The target is a bacterial DUF721 domain-containing protein: MSSDKNINPLNQLVEQFAASRGLTELYILGEIQYYWEDLLGKAFAKQVQAIRLKDKKLYLTTQSASHRMELEIRKNEIKDLINAKIGKGIVVSEVVIR

The starting binder is an antibody Fv: VH: QVQLVQSGAEVRKPGASVKVSCKASGDTFDNYAVSWVRQAPGQGLEWMGSILTALGVPAYAQKFQGRVTITADESTSTAYMELSSLRSEDTAIYYCARYILGLPSDISWGKGTLVTVSS VL: DIQMTQSPSTLSASIGDRVTITCRASEGIDDRLAWYQQKPGKAPKLLIYKASKLQSGAPSRFSGSGSGTDFTLTISSLQPDDFATYYCQQDYGIYWTFGGGTKLEIK

Predicted complex (target, then binder):
């Protein structure tokens, strides 16, 4: 905590926590992406992209109608695989397909 | 592979500053980063710094700390690198590269911007 | 900062040769290592990512190996198009470090 030039610590702490959470979400998204192929297999991972993590909601996209259907069926499995691999605890609570 | 659009060549005198831009379209991923890499004539690649464009959070190579400033403007999808207190050894081609944190195979490079520092 | 030590700095070889270039990190980086090829006047081109994965469109004669601190790029049978400069790069997060480069020249 910088001591002298900035004496409104509550506003800074709120902004710092928000920025820290946003930064943490971007790095966790990076870890999910890094292990994507290991988690889902090469063929499926190539067709499905993890694009956003916000408030423990992982957003996925695909250009393939068949893979979109498969995603809807496998949402909970994918969530469980990610949480088992990536985090201590729950980093994804819901998979959202765009 | 999408080409990034960099600003044009610059000529500067010693002691001046230069600001190079890098426009990178597309906003599919939240965790894009832009890195700046320079190469002096006959020399190797030298990383200068990077920025996570969604949050505007930069990282700098220790050698350039205090002389380089990297920023991003989300509204124009453009990253900037500014190098101050220029010397003749700063004459180089300055490249930008955009990548997705966690997808190392998904990287695009600009064509480079020649910056010449001479009296 | 992580230091990347690349050797040799210059390598002379003939078409058809097997070529090996090495890179050492000053601390463990798991498999977060890339290899780039660069020709004069051109931007660097990614060849290998995650230490051993071949980039789409790169020739299959290129391969990478290693993990932790010691990494190797191999060209199994050198072709005329392979005379270029090669760089290793650690890509841990938003911090990067390049090796000093290896200039591969015709013998």

The site spans a helical surface, from target Gly22 to Tyr35, and a strand carrying Gln49 to Arg52. The heavy chain (HC) reaches both, while the light chain (LC) gathers around target Tyr34. Antibody residues carry HC or LC labels and are numbered sequentially along each chain; unlabelled residues are the target's.

All structures and outcomes here are computed predictions, untested by experiment. Each design mutates the best sequence so far, called the parent sequence.

## Design 1: HC L55Y+G102S

HC L55Y+G102S is expected to hurt badly. In the parent sequence, HC Leu55 rests against Gly22, Leu23 and Leu26, and HC Gly102 hydrogen-bonds to Tyr34, backbone to backbone. The mutant cannot be placed reliably, perhaps because one or both positions lack room for a larger residue.

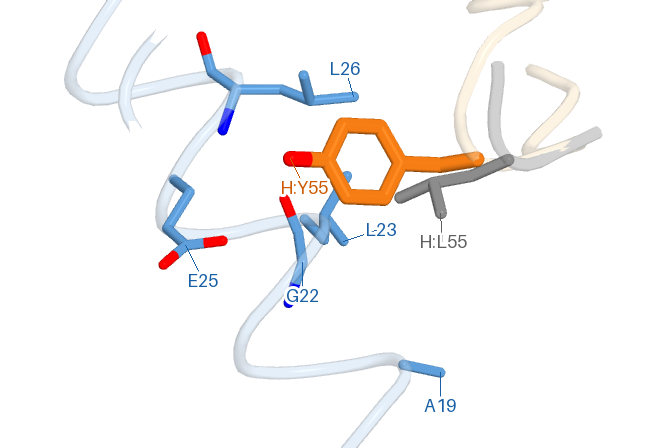
HC L55Y overlaid on the parent pose near Gly22, Leu23 and Leu26, with the old side chain gray, the new orange and target residues blue. Here and below, any dashes link polar atoms that lie close in one sampled model; the description keeps to bonds found in a majority of the models.

## Design 2: HC F29L+L101R

With HC F29L+L101R, predicted binding is much weaker. No dependable pose emerges, but the mutations remove a ring from Gln49, Ala50 and Ile51 and put a charge where leucine met Tyr27. Either could spoil the packing.

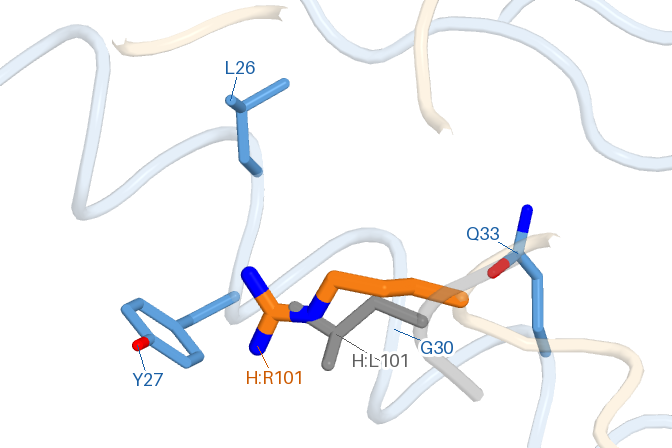
HC L101R overlaid on the parent pose near Tyr27 and Gln33.

## Design 3: HC T28I + LC Y92S

The modelled interface improves with HC T28I + LC Y92S, and both are kept. In CDR-H1, isoleucine packs against Ile51, which threonine only grazed. LC position 92 makes no lasting contact either way, so the hydrophobic pairing is the likelier explanation.

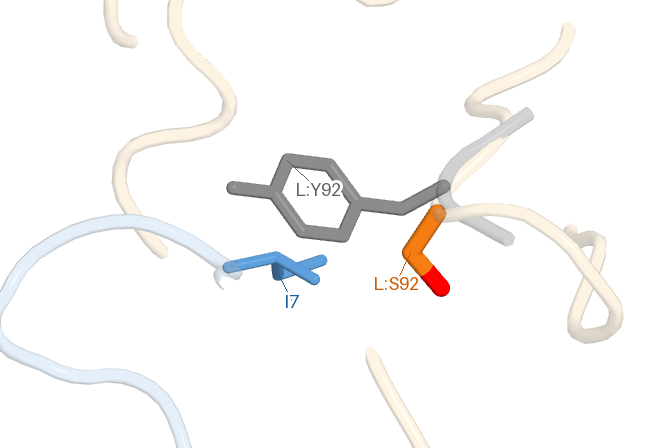
LC Y92S near Ile7, with the old binder overlaid on the new pose.

## Design 4: HC F29Y + LC I94S

HC F29Y + LC I94S is expected to help, and this becomes the parent sequence. Tyrosine covers Gln49, Ala50 and Ile51 as phenylalanine did, and LC position 94 still just brushes Tyr27. These contacts leave the gain unexplained.

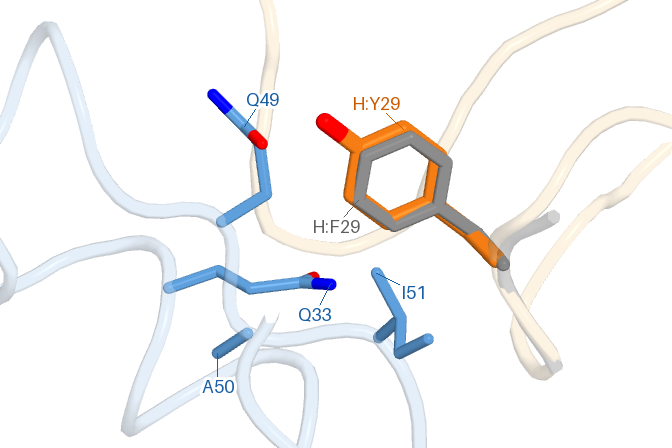
HC F29Y beside Gln49, Ala50 and Ile51.

## Design 5: HC I28T+L101Y

The modelled interface deteriorates sharply with HC I28T+L101Y. HC Tyr101 still lies against Tyr27, but HC Thr28 scarcely reaches Ile51, and HC Gly102 loses a backbone hydrogen bond to Gln33. Both mutations may contribute.

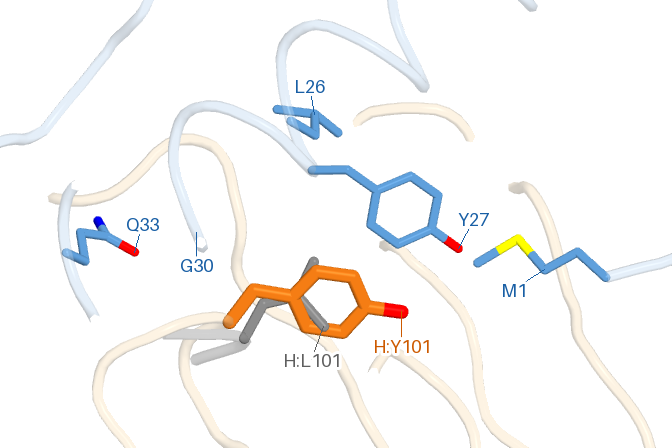
HC L101Y beside Tyr27, Gly30 and Gln33.

## Design 6: HC I28T+Y29F

HC I28T+Y29F makes predicted binding far weaker. The pose moves, HC Thr28 lets go of Ile51, and HC Phe29 retains only Gln49. Since the LC mutations remain, this reversal suggests that the earlier HC mutations matter, at least jointly.

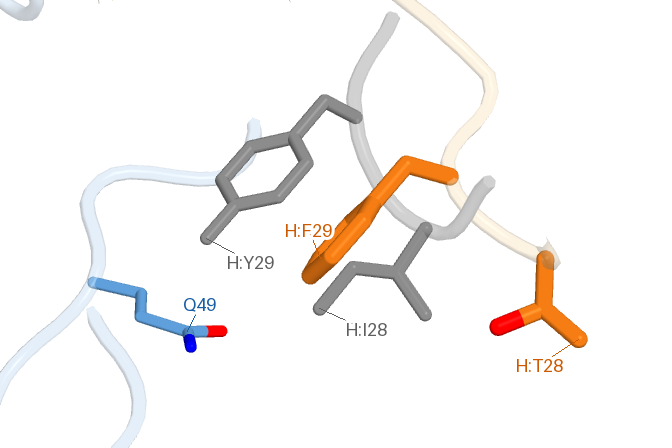
HC I28T+Y29F near Gln49, with the old binder overlaid on the new pose.

## Design 7: HC Y99F + LC D91R

Predicted binding is stronger with HC Y99F + LC D91R, so both carry forward. Neither CDR3 position steadily touches the target before or after, and HC Val57 loses its contact with Leu23. The effect may be indirect, perhaps through loop shape.

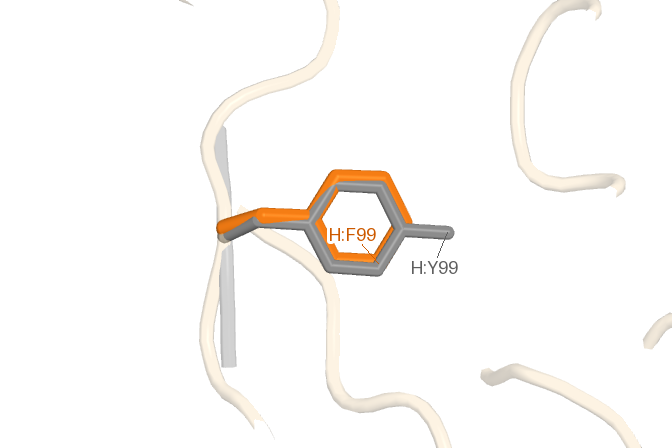
HC Y99F, with no target residue close enough to draw.

## Design 8: HC I28T+D30T

HC I28T+D30T is expected to hurt greatly. The mutant has no trustworthy pose. It shortens the side chain now touching Gln49 and Ile51 and removes the charge that pairs HC Asp30 with Arg52, plausibly loosening the hold on the strand.

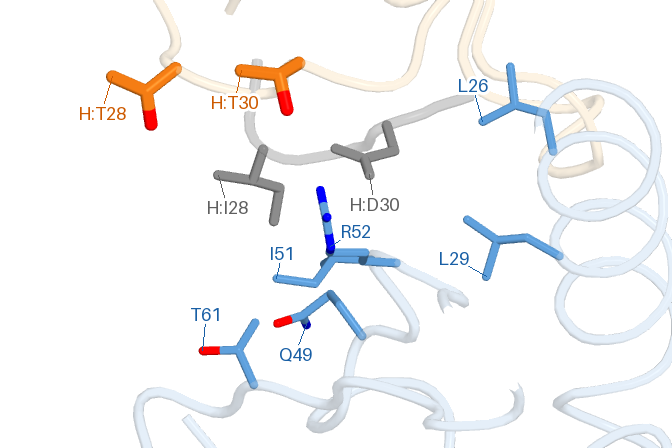
HC I28T+D30T overlaid on the parent pose near Gln49, Ile51 and Arg52.

## Design 9: LC D31L+S94L

With LC D31L+S94L, the modelled interface deteriorates severely. Leucine side chains cannot replace the hydrogen bonds from LC Asp31 to Tyr34 or, in this parent sequence, from LC Ser94 to Tyr27. Both leucines merely skim those rings, and some HC contacts also disappear.

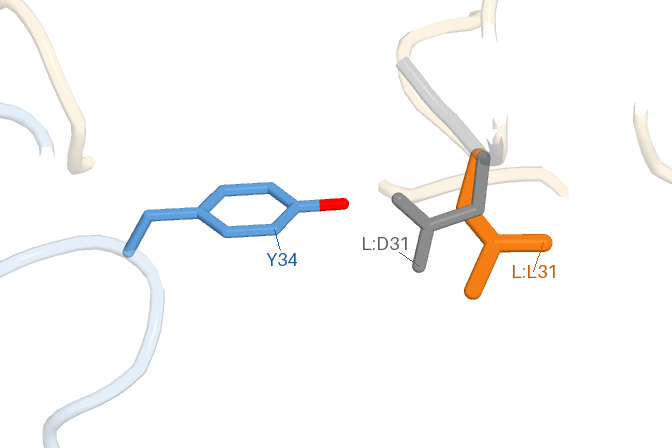
LC D31L beside Tyr34.

## Design 10: LC R32I+S94A

LC R32I+S94A weakens predicted binding. LC Arg32 forms a salt bridge with Glu31 and leans on Tyr34, roles that suit a long, charged side chain better than isoleucine. The alanine also drops the hydrogen bond to Tyr27.

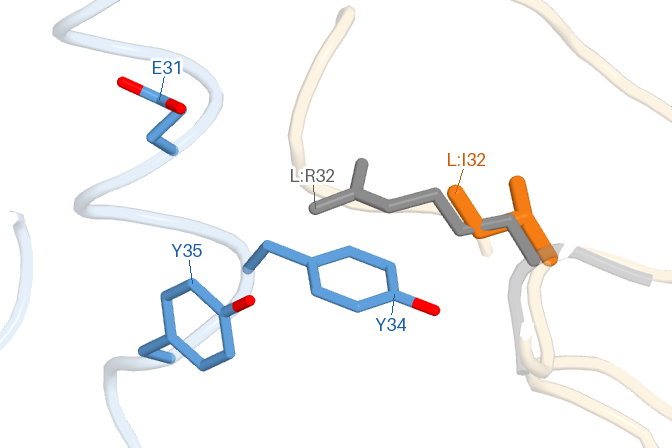
LC R32I beside Glu31, Tyr34 and Tyr35.

## Design 11: HC Y32K + LC S94I

HC Y32K + LC S94I leaves predicted binding about the same, and the parent sequence stays. HC position 32 has no stable contact in either form. LC Ile94 gives up the hydrogen bond to Tyr27, suggesting that this bond is dispensable.

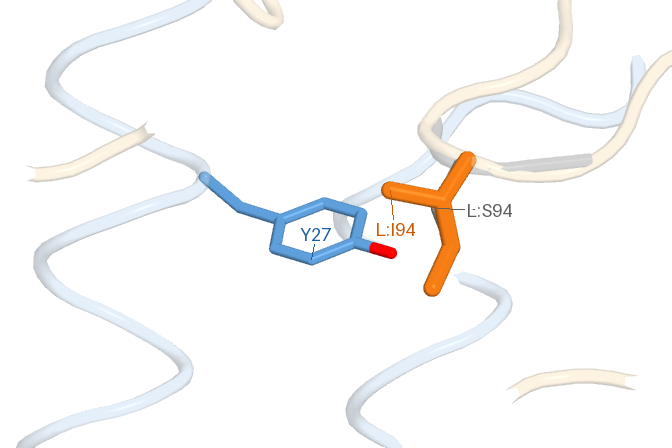
LC S94I near Tyr27, with the old binder overlaid on the new pose.

## Design 12: HC Y29M+L101P

Predicted binding falls steeply with HC Y29M+L101P. The mutant's placement is uncertain. Methionine lacks the flat ring that covers the strand, while proline replaces the leucine on Tyr27 and may distort CDR-H3.

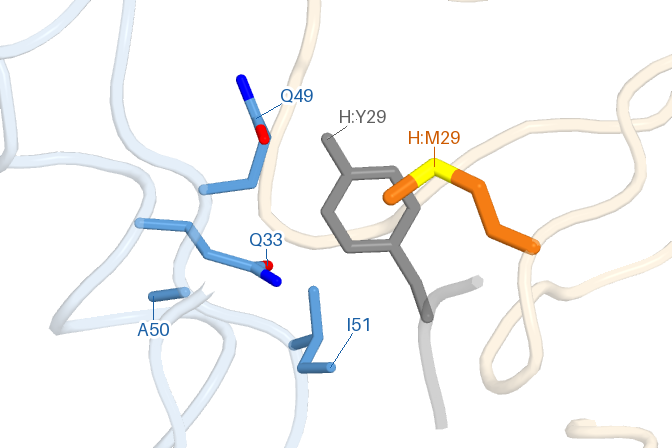
HC Y29M overlaid on the parent pose near Gln49, Ala50 and Ile51.

## Design 13: HC D30I+L101N

HC D30I+L101N is expected to hurt considerably. HC Ile30 loses the Arg52 salt bridge and the backbone hydrogen bond to Ile51, while HC Asn101 leaves Tyr27 for Gln33 and Gln49. The binder shifts and picks up Trp36, Glu37 and Asp38, which apparently cannot compensate.

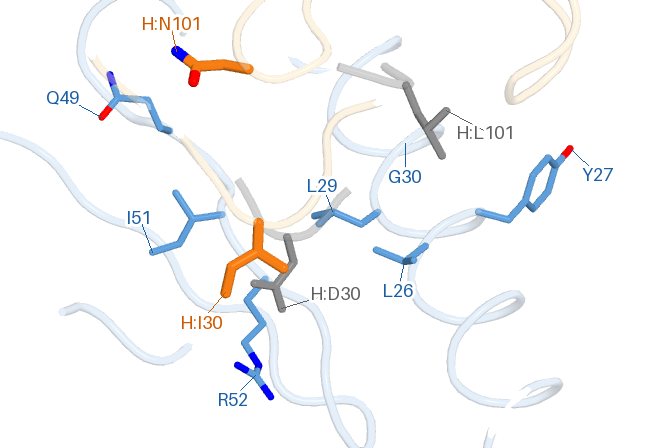
HC D30I+L101N with Tyr27, Gln49, Ile51 and Arg52.

## Design 14: HC N31E+L52M

Under HC N31E+L52M, the modelled interface deteriorates greatly. HC Asn31 hydrogen-bonds to Gln33 and the Leu26 backbone. Glutamate keeps the packing but loses these bonds, possibly because it is longer and lacks an amide donor. HC Met52 holds Leu26 but releases Tyr27.

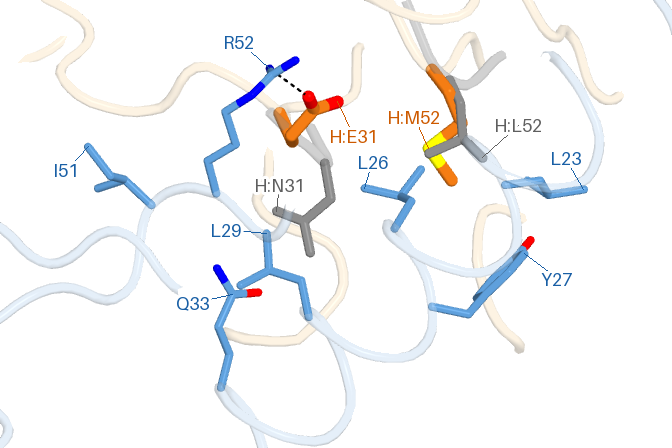
HC N31E+L52M with Leu26, Tyr27, Leu29 and Gln33.

## Design 15: HC Y29Q + LC K50L

HC Y29Q + LC K50L gives much weaker predicted binding. No convincing pose remains. Possible causes are the missing ring over the strand and the removal of LC Lys50, which lies along Tyr34 and hydrogen-bonds to its backbone.

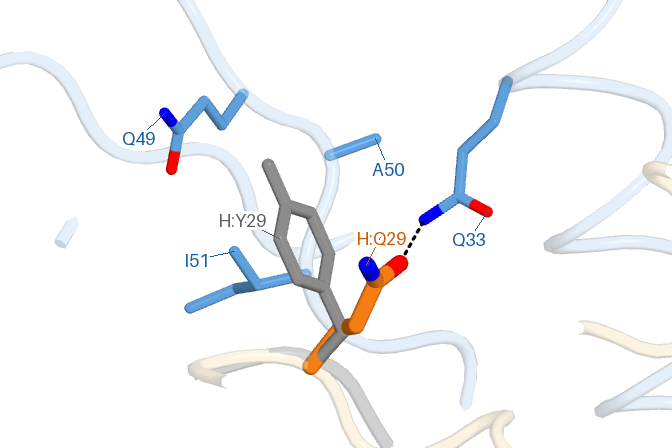
HC Y29Q beside Gln49, Ala50 and Ile51.

## Design 16: HC L55G + LC G93T

HC L55G + LC G93T is expected to hurt. Glycine gives up nearly all of leucine's contact with Gly22, Leu23 and Leu26, and the binder moves. LC Thr93 settles against Tyr27, seemingly too little to offset the uncovered hydrophobic patch.

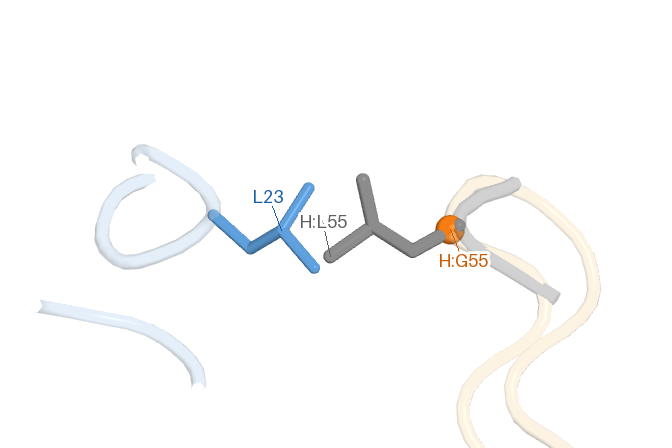
HC L55G near Leu23, with the old binder overlaid on the new pose.

## Design 17: HC I28T + LC K53R

Predicted binding is far weaker with HC I28T + LC K53R. Arginine forms salt bridges to Glu37 and Asp38, whereas this parent's lysine has no steady partner. But HC Thr28 loses Gln49 and Ile51, suggesting that strand packing outweighs the added charge pairing.

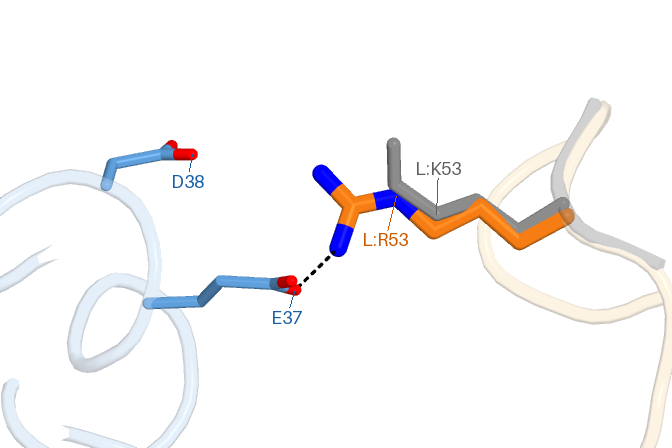
LC K53R beside Glu37 and Asp38.

## Design 18: HC I28F+Y29S

The modelled interface deteriorates badly with HC I28F+Y29S. Phenylalanine hardly meets Ile51, so hydrophobic bulk alone may not suffice. Serine trades the ring's strand packing for a hydrogen bond to Gln33, while HC Gly102 loses its own bond to that residue.

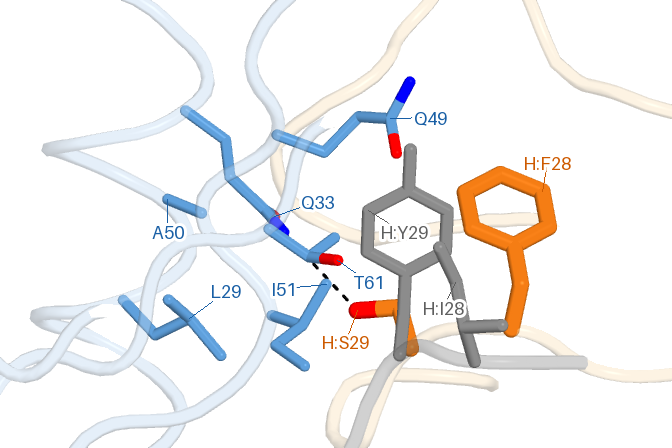
HC I28F+Y29S with Gln33, Gln49, Ala50 and Ile51.

## What the target wants

Design 7 is the best overall, with a confidently modelled interface and much stronger predicted binding than the start. It carries HC T28I+F29Y+Y99F and LC D91R+Y92S+I94S.

Its sequence is: VH: QVQLVQSGAEVRKPGASVKVSCKASGDIYDNYAVSWVRQAPGQGLEWMGSILTALGVPAYAQKFQGRVTITADESTSTAYMELSSLRSEDTAIYYCARFILGLPSDISWGKGTLVTVSS VL: DIQMTQSPSTLSASIGDRVTITCRASEGIDDRLAWYQQKPGKAPKLLIYKASKLQSGAPSRFSGSGSGTDFTLTISSLQPDDFATYYCQQRSGSYWTFGGGTKLEIK

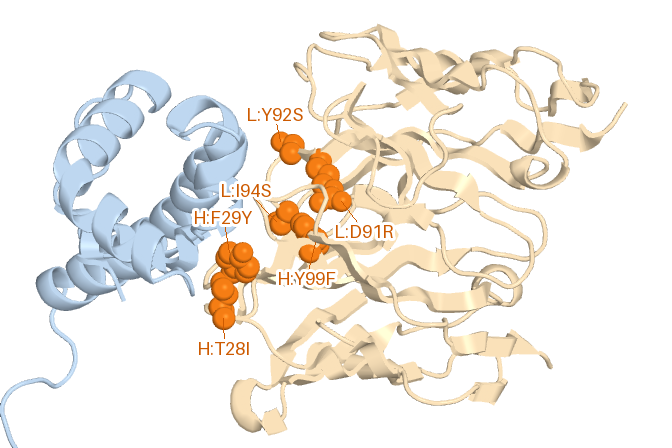
The final complex, with the target pale blue, the binder pale orange and side chains changed from the start as orange spheres.

Because mutations come in pairs, individual roles are inferences. Along the strand, the predictions favor a branched hydrophobic residue at HC 28, an aromatic ring at HC 29, and aspartate at HC 30 facing Arg52. Every design that restores HC Thr28 or removes that ring fares far worse.

On the helical surface, they favor a short amide at HC 31, leucines at HC 52, 55 and 101 over Leu23, Leu26 and Tyr27, and glycine at HC 102 for close backbone bonding. HC Leu103 and Pro104 cover Gln33 and Tyr34, though neither is varied. Around Tyr34, the preferred LC residues are charged: LC Asp31 and LC Lys50 supply hydrogen bonds, and LC Arg32 pairs with Glu31. LC 94 and HC 32 look more tolerant.

The predictions argue against stripping hydrophobic cover from the helical surface, replacing Tyr34's polar partners with greasy residues, or trading CDR-H1's hold on the strand for new contacts at Glu37 and Asp38.